# Tuning a helical minibinder against a DUF2383 protein

A lone phenylalanine, set in a loop, is the only aromatic residue in this binding site. Beside it runs a long helical surface that mixes glutamates and lysines with small polar and hydrophobic side chains. The target is a DUF2383 domain-containing protein from Glaciecola punicea, and the binder is an 82-residue minibinder that meets it with two helices. All structures and binding effects described here were computed, and only experiments could confirm them.

Target sequence: MIRVIKTVIGSNEDVAFPIDVNALENAYNALYDSLSLLSLASDLINSKTLLQCIKDLHSERLNNKDYVLNLLKVRGQACPNETSINNEIVSLLIKRISSLGGSDIKLCEYIIESETAHTEQVLSASMAAGSTKVSSILSELAKGLEAACVSLSDSLATYTVNNESK

Starting binder: MSPEELIERFKRLAERLKRRLDRLDEHLEALTELTEELFEALKKADSDEERERVYEEYMRAHEELREEFERELEEEKEEDEQ

Folding the sequences together gives this model.
Amino acid sequence: MIRVIKTVIGSNEDVAFPIDVNALENAYNALYDSLSLLSLASDLINSKTLLQCIKDLHSERLNNKDYVLNLLKVRGQACPNETSINNEIVSLLIKRISSLGGSDIKLCEYIIESETAHTEQVLSASMAAGSTKVSSILSELAKGLEAACVSLSDSLATYTVNNESK
Amino acid sequence: MSPEELIERFKRLAERLKRRLDRLDEHLEALTELTEELFEALKKADSDEERERVYEEYMRAHEELREEFERELEEEKEEDEQ
């Protein structure tokens, strides 16, 4: 308590709210899960158009993750332990994605639903943040994730119309 | 699933998520005002005891703001499911 108060008075607002670390870590985890899903999906997507959408999204998520990581590093946190993901959870993800690999449509549906959930995780992190700076950054991040969900949904809808037999 | 069913399904998801993001913007405005009040009060405080009291008031107000936001989200979720 007293150390936090003295830090706020001492003027480095970036580190004044310990609760911000938790919010940033939760956002980081959502972004890491998104990258894991998108990486596995890009090995299984057959459509060149949908594959490009997935690759663009993966690149965006990597930039997002690196940005949040820098915010954590400024606050004295080491690189989160990316090997802390349970191997059982990774195996279940691989099995789920592989079972959908025969249908680009079903795989992209799963991706859109998962990315919606990741967007909600970042939104929750923004709400839980103590400082306006971190909360605002996470809000803008959540808006970007939502925009990407819409974009992928539009691409999938176009693909489906073009590839559905009459 | 037909293309029309797919489009409609994801439009509903996007609309719900957009409403939640709009409510988050309202939360951020309130948090900004609360944070500005915190820093003004800390600058005026003459003792560590007063600064600690000011910070504790902020933490309580922040929790109340978060609880109000969560309550509004839960009410909206129940309405969407009815």
């Amino acid at each position: 308590m007293i150390r936090v108060i003295k830090t706020v008075i001492g003027s480095n607002e970036d580190v004044a709210f310990p609760i911000d670390v938790n919010a940033l870590e939760n956002a980081y985890n959502a972004l890491y899960d998104s990258l894991s899903l998108l990486s596995l999906a890009s090995d299984l997507i057959n459509s060149k158009t949908l594959l490009q959408c997935i690759k663009d999204l993966h690149s965006e998520r990597l930039n997002n993750k690196d940005y949040v990581l820098n915010l954590l590093k400024v606050r004295g946190q080491a690189c989160p332990n990316e090997t802390s993901i349970n191997n059982e959870i990774v195996s279940l993800l691989i099995k789920r994605i592989s079972s959908l690999g025969g249908s680009d449509i079903k795989l992209c549906e799963y991706i859109i639903e998962s990315e919606t959930a990741h967007t909600e995780q970042v939104l929750s992190a923004s709400m839980a943040a103590g400082s306006t700076k971190v909360s605002s950054i996470l809000s803008e991040l959540a808006k970007g994730l939502e925009a990407a969900c819409v974009s992928l949904s539009d691409s999938l809808a176009t693909y489906t119309v073009n590839n559905e037999s009459k | 699933m037909s293309p029309e069913e797919l489009i409609e399904r994801f439009k509903r998801l996007a609309e719900r998520l957009k409403r939640r993001l709009d409510r988050l913007d309202e939360h951020l405005e309130a948090l900004t005002e609360l944070t500005e009040e915190l820093f003004e009060a800390l600058k005026k405080a003459d003792s560590d005891e007063e600064r600690e009291r000011v910070y504790e008031e902020y933490m309580r107000a922040h929790e109340e703001l978060r609880e109000e936001f969560e309550r509004e989200l839960e009410e909206e979720k129940e309405e969407d499911e009815q």

Each round mutated the parent, meaning the best design up to that point. Mutations always refer to the binder, and residues numbered above 100 always belong to the target.

## Round 1: H62M

With H62M, the modelled interface deteriorated. His62, on the binder's second helix, had hydrogen-bonded to the backbone of Ala129. Methionine cannot donate such a bond and instead rested against the target's Ile19 and Gly130, while binder Phe39 lost touch with target Phe17. The new packing apparently did not cover these losses.

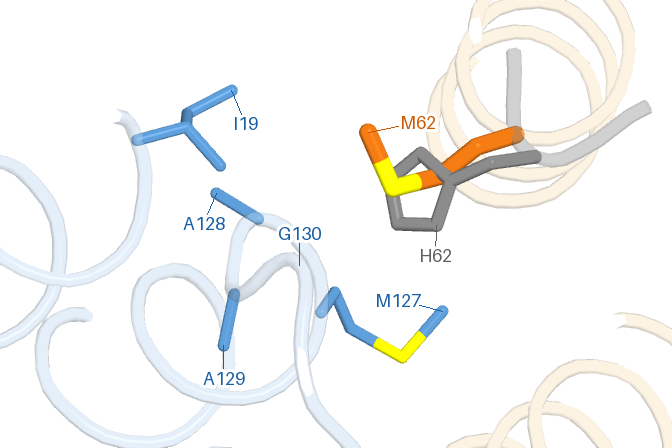
H62M near target Ile19, Ala129 and Gly130, with the old side chain in gray, the new one in orange and target residues in blue. Here and below, any dashes link polar atoms that lie close in one sampled model; only those that persist from model to model count as bonds in the text.

## Round 2: L13R

L13R produced a large predicted gain and became the parent. Leu13, on the first helix, had made no lasting contact with the target. Arginine formed a salt bridge with Glu146, hydrogen-bonded to Thr116 and lay against Cys149. Its reach and charged tip probably suited this polar, acidic patch well enough to outweigh losses nearby, including binder Arg9's salt bridge with Glu113.

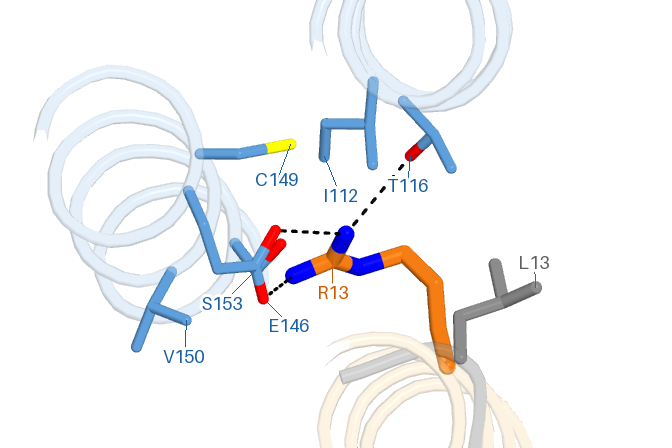
L13R with target Thr116, Glu146 and Cys149.

## Round 3: Y55R

Y55R was computed to be unfavorable and was dropped. Tyr55, on the second helix, had covered the target's N-terminal Met1, Val4 and Ile5. Arginine found no stable partner, and binder Leu42 and Arg51 also lost their hold on that segment. A charged side chain seems a poor substitute for a ring against these hydrophobic residues.

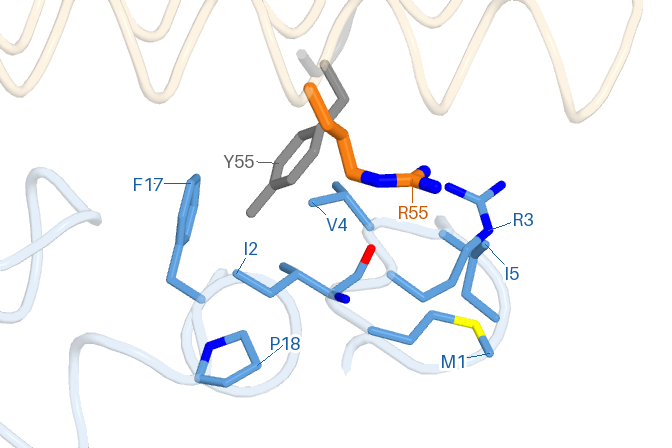
Y55R with target Met1, Val4 and Ile5.

## Round 4: Y58N and F69K

Together, Y58N and F69K left the score essentially level, so the parent stayed. Binder Tyr58 had touched target Phe17 and bonded to the Gly130 backbone, whereas asparagine kept neither contact. Lys69 only grazed Met127, where phenylalanine had met both it and Leu123. Binder Met59 moved against target Phe17, perhaps offsetting the loss of the rings.

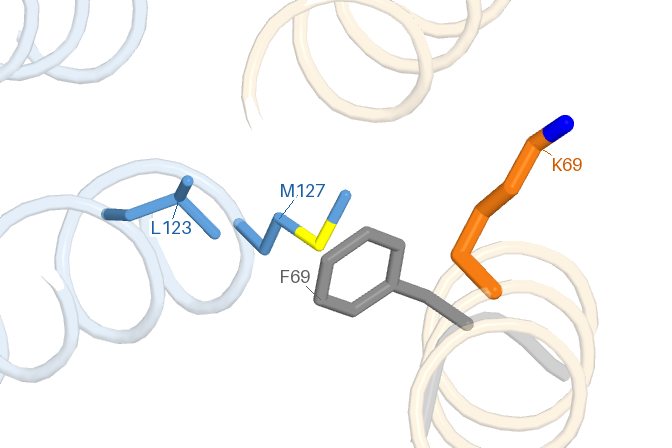
F69K with target Leu123 and Met127.

## Round 5: L31F and H62Y

The combination of L31F and H62Y was predicted to be severely damaging and was discarded. In the parent, binder Leu31 sat against Gly130, and His62 touched Ala128 and bonded to the Ala129 backbone. The variant could not be placed reliably on the target. Two larger rings may have crowded this stretch, though neither can be blamed individually.

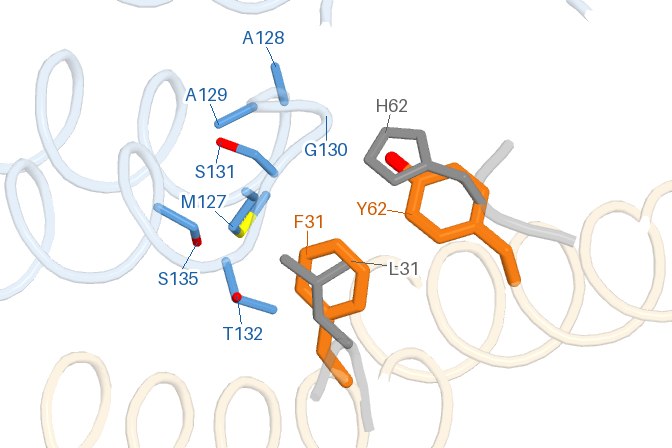
H62Y and L31F around target Ala128, Ala129 and Gly130.

## Round 6: T35D and F69I

T35D with F69I gave a large predicted loss, and the parent was retained. Asp35 preserved threonine's hydrogen bond to Thr132, but the shorter, branched Ile69 no longer reached Leu123 or Met127. The binder shifted, with its Pro3 and Leu6 losing contacts at the far end of the site. The separate contributions of the mutations remained unclear.

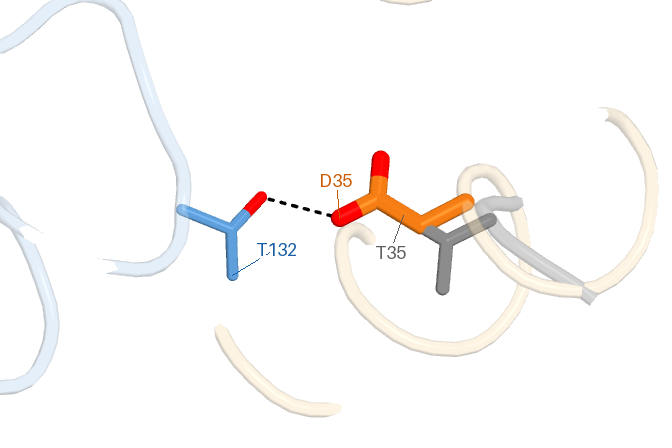
T35D beside target Thr132, with the old binder superimposed on the new pose.

## Round 7: A14K and F69L

A14K plus F69L was far inferior by the score and went no further. Binder Ala14 had lightly brushed Glu146 and Val150, while Phe69 had rested on Leu123 and Met127. Lysine near a glutamate looks attractive on paper, but no dependable binding geometry emerged, leaving no new contacts to explain the result.

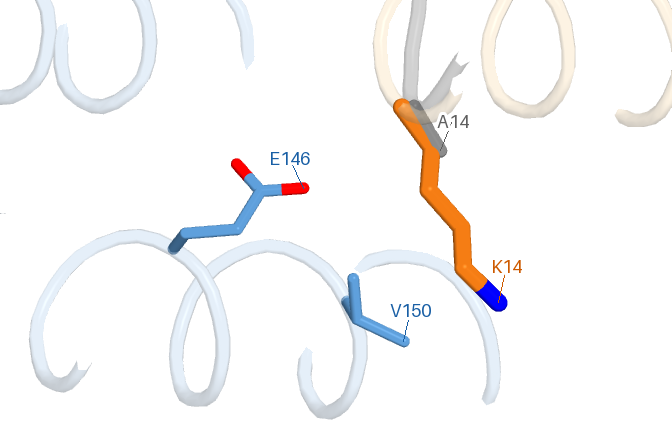
A14K with target Glu146 and Val150.

## Round 8: L21M and L28Q

The modelled interface deteriorated sharply with L21M and L28Q, which were rejected. Binder Met21 kept leucine's contacts with Leu123, Ala142, Lys143 and Glu146. Gln28 added hydrogen bonds to Ser126 and Ser135, where leucine had simply nestled against Ser135 and Ser136. Farther along the helix, however, binder Arg13 lost Thr116, Glu146 and Cys149, which may have cost more than the new bonds supplied.

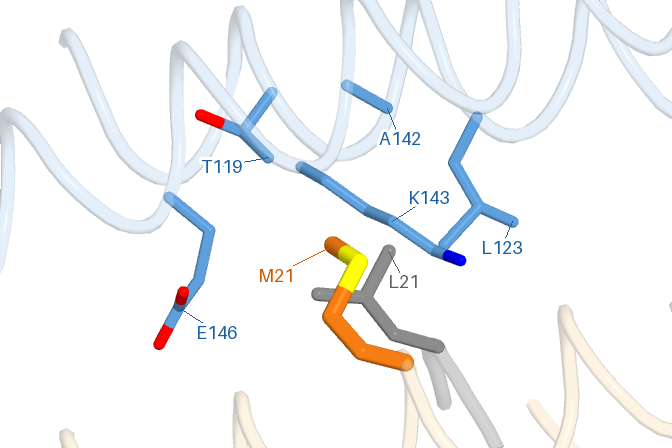
L21M with target Leu123, Ala142, Lys143 and Glu146.

## Round 9: L17F and H62N

L17F and H62N were predicted to be tolerated but did not displace the parent. At binder position 17, phenylalanine extended leucine's contact with Glu146 to Thr119, Leu123 and Ala142. Asn62 gave up the bond to Ala129 and only skimmed the target. The pose moved and binder Leu6 and Arg9 lost Glu109, so gains and losses may have cancelled.

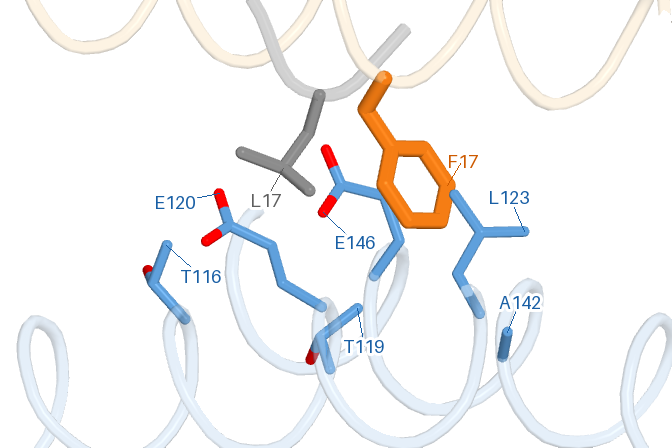
L17F with target Thr119, Leu123, Ala142 and Glu146.

## Round 10: L17T and L24W

Pairing L17T with L24W was computed to be unfavorable, and neither was kept. Binder Thr17 still touched Glu146. Trp24 retained leucine's contacts with Leu123, Ser126 and Met127 and added a hydrogen bond to Ser126, but lost Ser139. Binder His27 came away from Met127, and Asp25 approached the like-charged Glu140, suggesting that the pair unsettled its neighbours.

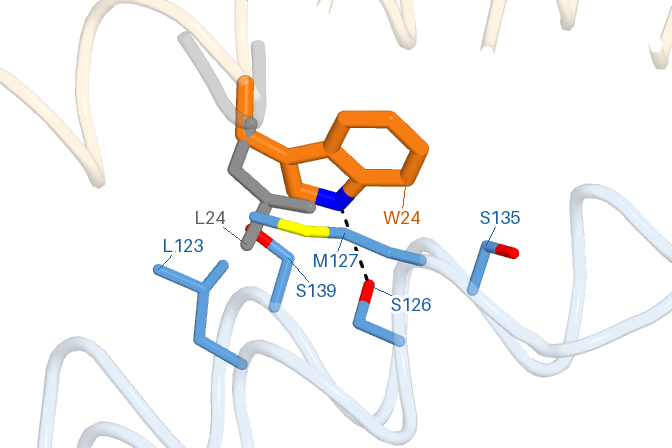
L24W with target Leu123, Ser126, Met127 and Ser139.

## Round 11: F39D

F39D made no appreciable predicted difference, leaving the parent in place. Binder Phe39 had leaned on target Val8, whereas aspartate barely reached target Asn12. Binder Leu38, Leu42 and Arg51 also shed contacts. This peripheral packing apparently contributed little.

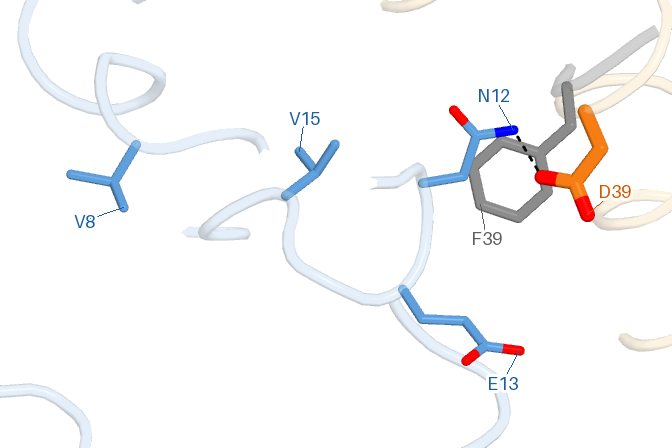
F39D with target Val8 and Asn12.

## Round 12: R13L and A14K

R13L with A14K caused a steep predicted loss and was set aside. Restoring binder Leu13 removed the Glu146 salt bridge and the Thr116 hydrogen bond, leaving only packing against the threonine. Lys14 lay against Val150 without pairing with Glu146. The result agreed with round 2 on the value of arginine, although the lysine may also have hurt.

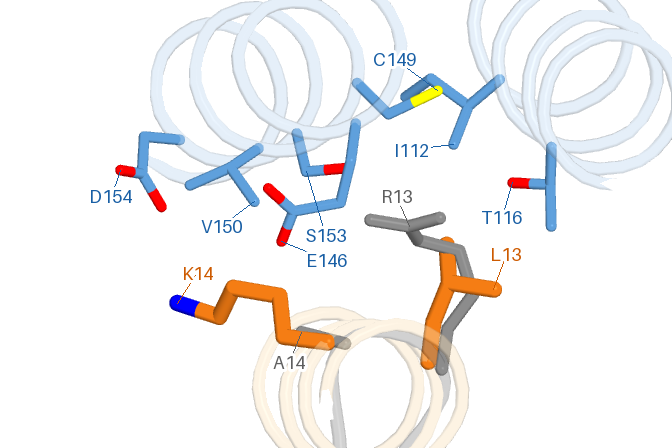
R13L and A14K with target Thr116, Glu146, Cys149 and Val150.

## Round 13: K18R

K18R was predicted to be strongly damaging and was not carried forward. Binder Lys18 had no steady partner, and arginine gained a salt bridge with Glu146. At the same time, binder Arg13 lost that glutamate, along with Thr116 and Cys149. The arginines seem to have competed, so that the new bridge displaced a richer set of interactions.

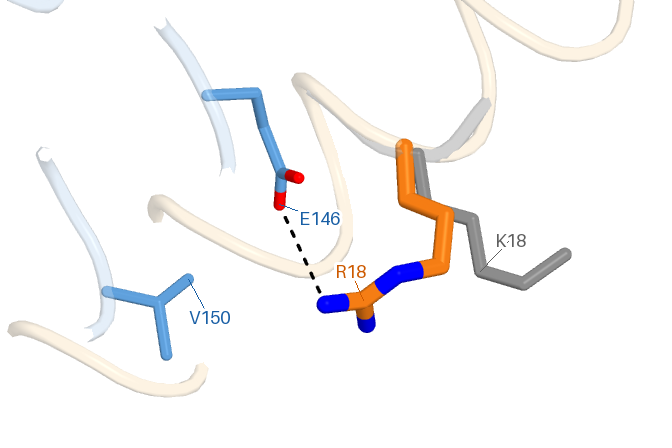
K18R with target Glu146 and Val150.

## Round 14: R20F

By the score, R20F was much inferior, and the parent stood. Binder Arg20 had formed a salt bridge with Glu120. With phenylalanine, the model found no trustworthy pose. Replacing a complementary charge with a nonpolar ring beside an acid is a plausible cause.

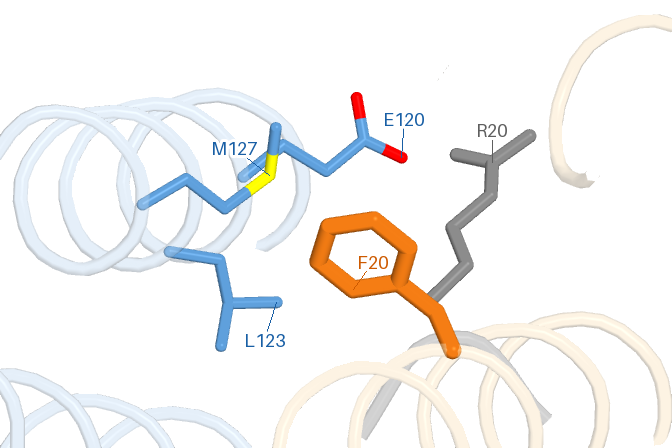
R20F with target Glu120, Leu123 and Met127.

## Round 15: L28D and E52L

L28D and E52L were computed to be highly unfavorable and were abandoned. Binder Leu28 had lain against Ser135 and Ser136, and Glu52 against the target's Met1 and Ile5. The variant's placement was too uncertain to read. Burying aspartate's charge could be costly, but the pairing prevented a firm attribution.

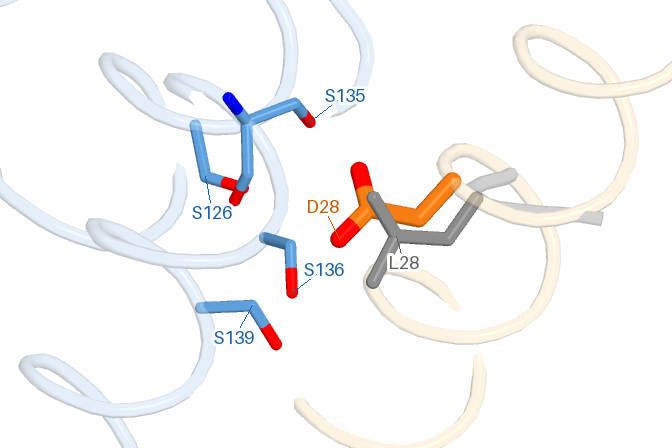
L28D near target Ser135 and Ser136, with the variant superimposed on the earlier design's pose.

## Round 16: H27F

Under H27F the modelled interface deteriorated greatly, so histidine stayed. Binder His27 had both touched Met127 and hydrogen-bonded to its backbone. Phenylalanine kept the packing but could not make the bond, and binder Arg13 again lost Thr116, Glu146 and Cys149. The histidine may have helped hold the first helix in position.

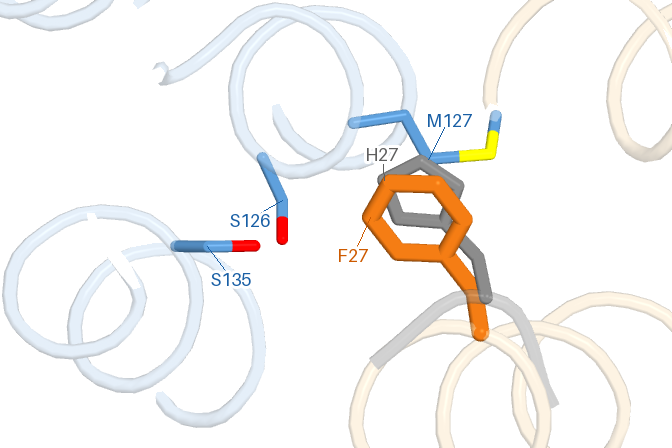
H27F with target Ser126, Met127 and Ser135.

## Round 17: L6F and T35D

L6F with T35D was predicted to be advantageous, and the variant became the parent. Binder Phe6 kept leucine's contacts with Glu109 and Leu156, gave up Thr160, and added Ile112 and Glu113. Asp35 maintained the Thr132 hydrogen bond despite lying near the like-charged target Asp14. As the pose shifted, binder Arg9 switched from Glu109 to Glu113 and Phe10 reached Cys149. Broader packing by the ring is a plausible explanation, but it was never tested alone.

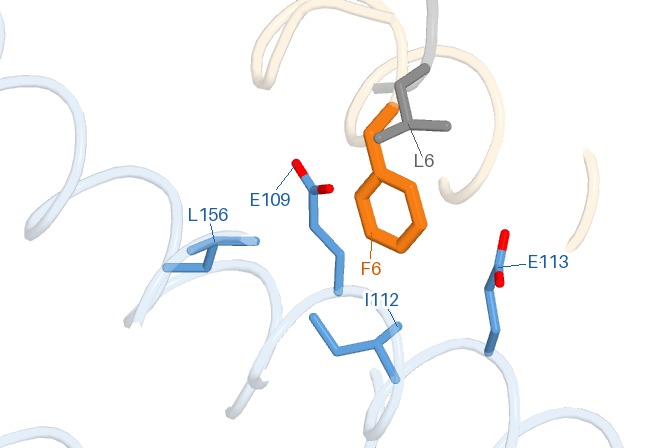
L6F with target Glu109, Ile112, Glu113 and Leu156, with the old binder superimposed on the new pose.

## Round 18: K18R and L28I

K18R and L28I were computed to be roughly neutral and were not adopted. Binder Ile28 touched Ser135 and Ser136 just as leucine had, and Arg18 bridged to Glu146 where lysine had been idle. In this parent, binder Arg13 paired with Glu120, which may explain why the loss of round 13 did not recur.

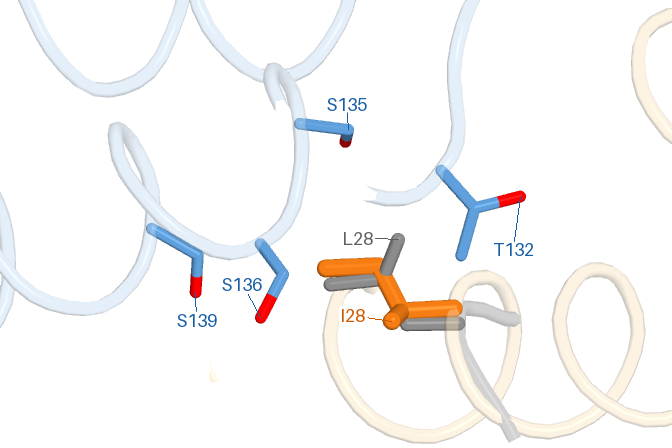
L28I with target Ser135 and Ser136.

## The resulting design

The best design was the round 17 variant, carrying L6F, L13R and T35D. It was far superior to the starting binder by the score, and its interface was predicted with confidence.

Final binder: MSPEEFIERFKRRAERLKRRLDRLDEHLEALTELDEELFEALKKADSDEERERVYEEYMRAHEELREEFERELEEEKEEDEQ

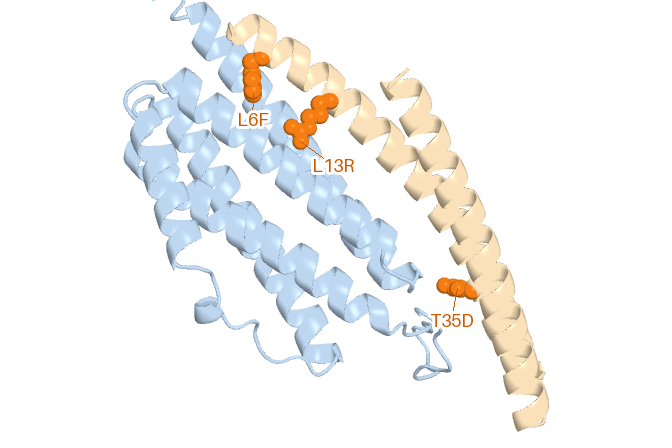
The whole final complex, with the target in pale blue, the binder in pale orange and the side chains that differ from the start as orange spheres.

## What this target wants from a binder

The predictions favor a first helix that combines well-placed positive charges with hydrophobic packing. The clearest preference was for arginine at binder position 13, which could reach Thr116 and pair with either Glu146 or, in the final pose, Glu120. Binder Arg9 and Asp25 supplied further salt bridges to Glu113 and Lys143. Arg20 and His27 were preferred over phenylalanine, although both were tested only before the final shift in pose.

Nonpolar side chains lined the rest of this helix: phenylalanines at binder positions 6 and 10 around Ile112, and leucines at 17, 21, 24 and 28. Isoleucine was tolerated at 28, whereas polar replacements appeared only in poorly scoring pairs. Threonine and aspartate at 35 both bonded to Thr132. On the second helix, the models preferred tyrosine to arginine at 55 and histidine to methionine at 62, while binder positions 39 and 58 seemed more forgiving.

The predictions argue against a second arginine competing for a glutamate already engaged, against nonpolar rings in place of a salt bridge or backbone hydrogen bond, and against enlarging binder positions 31 and 62 together. Above all, they favor preserving binder Arg13's interactions, since several mutations that looked sensible locally coincided with their loss and with a much poorer modelled interface.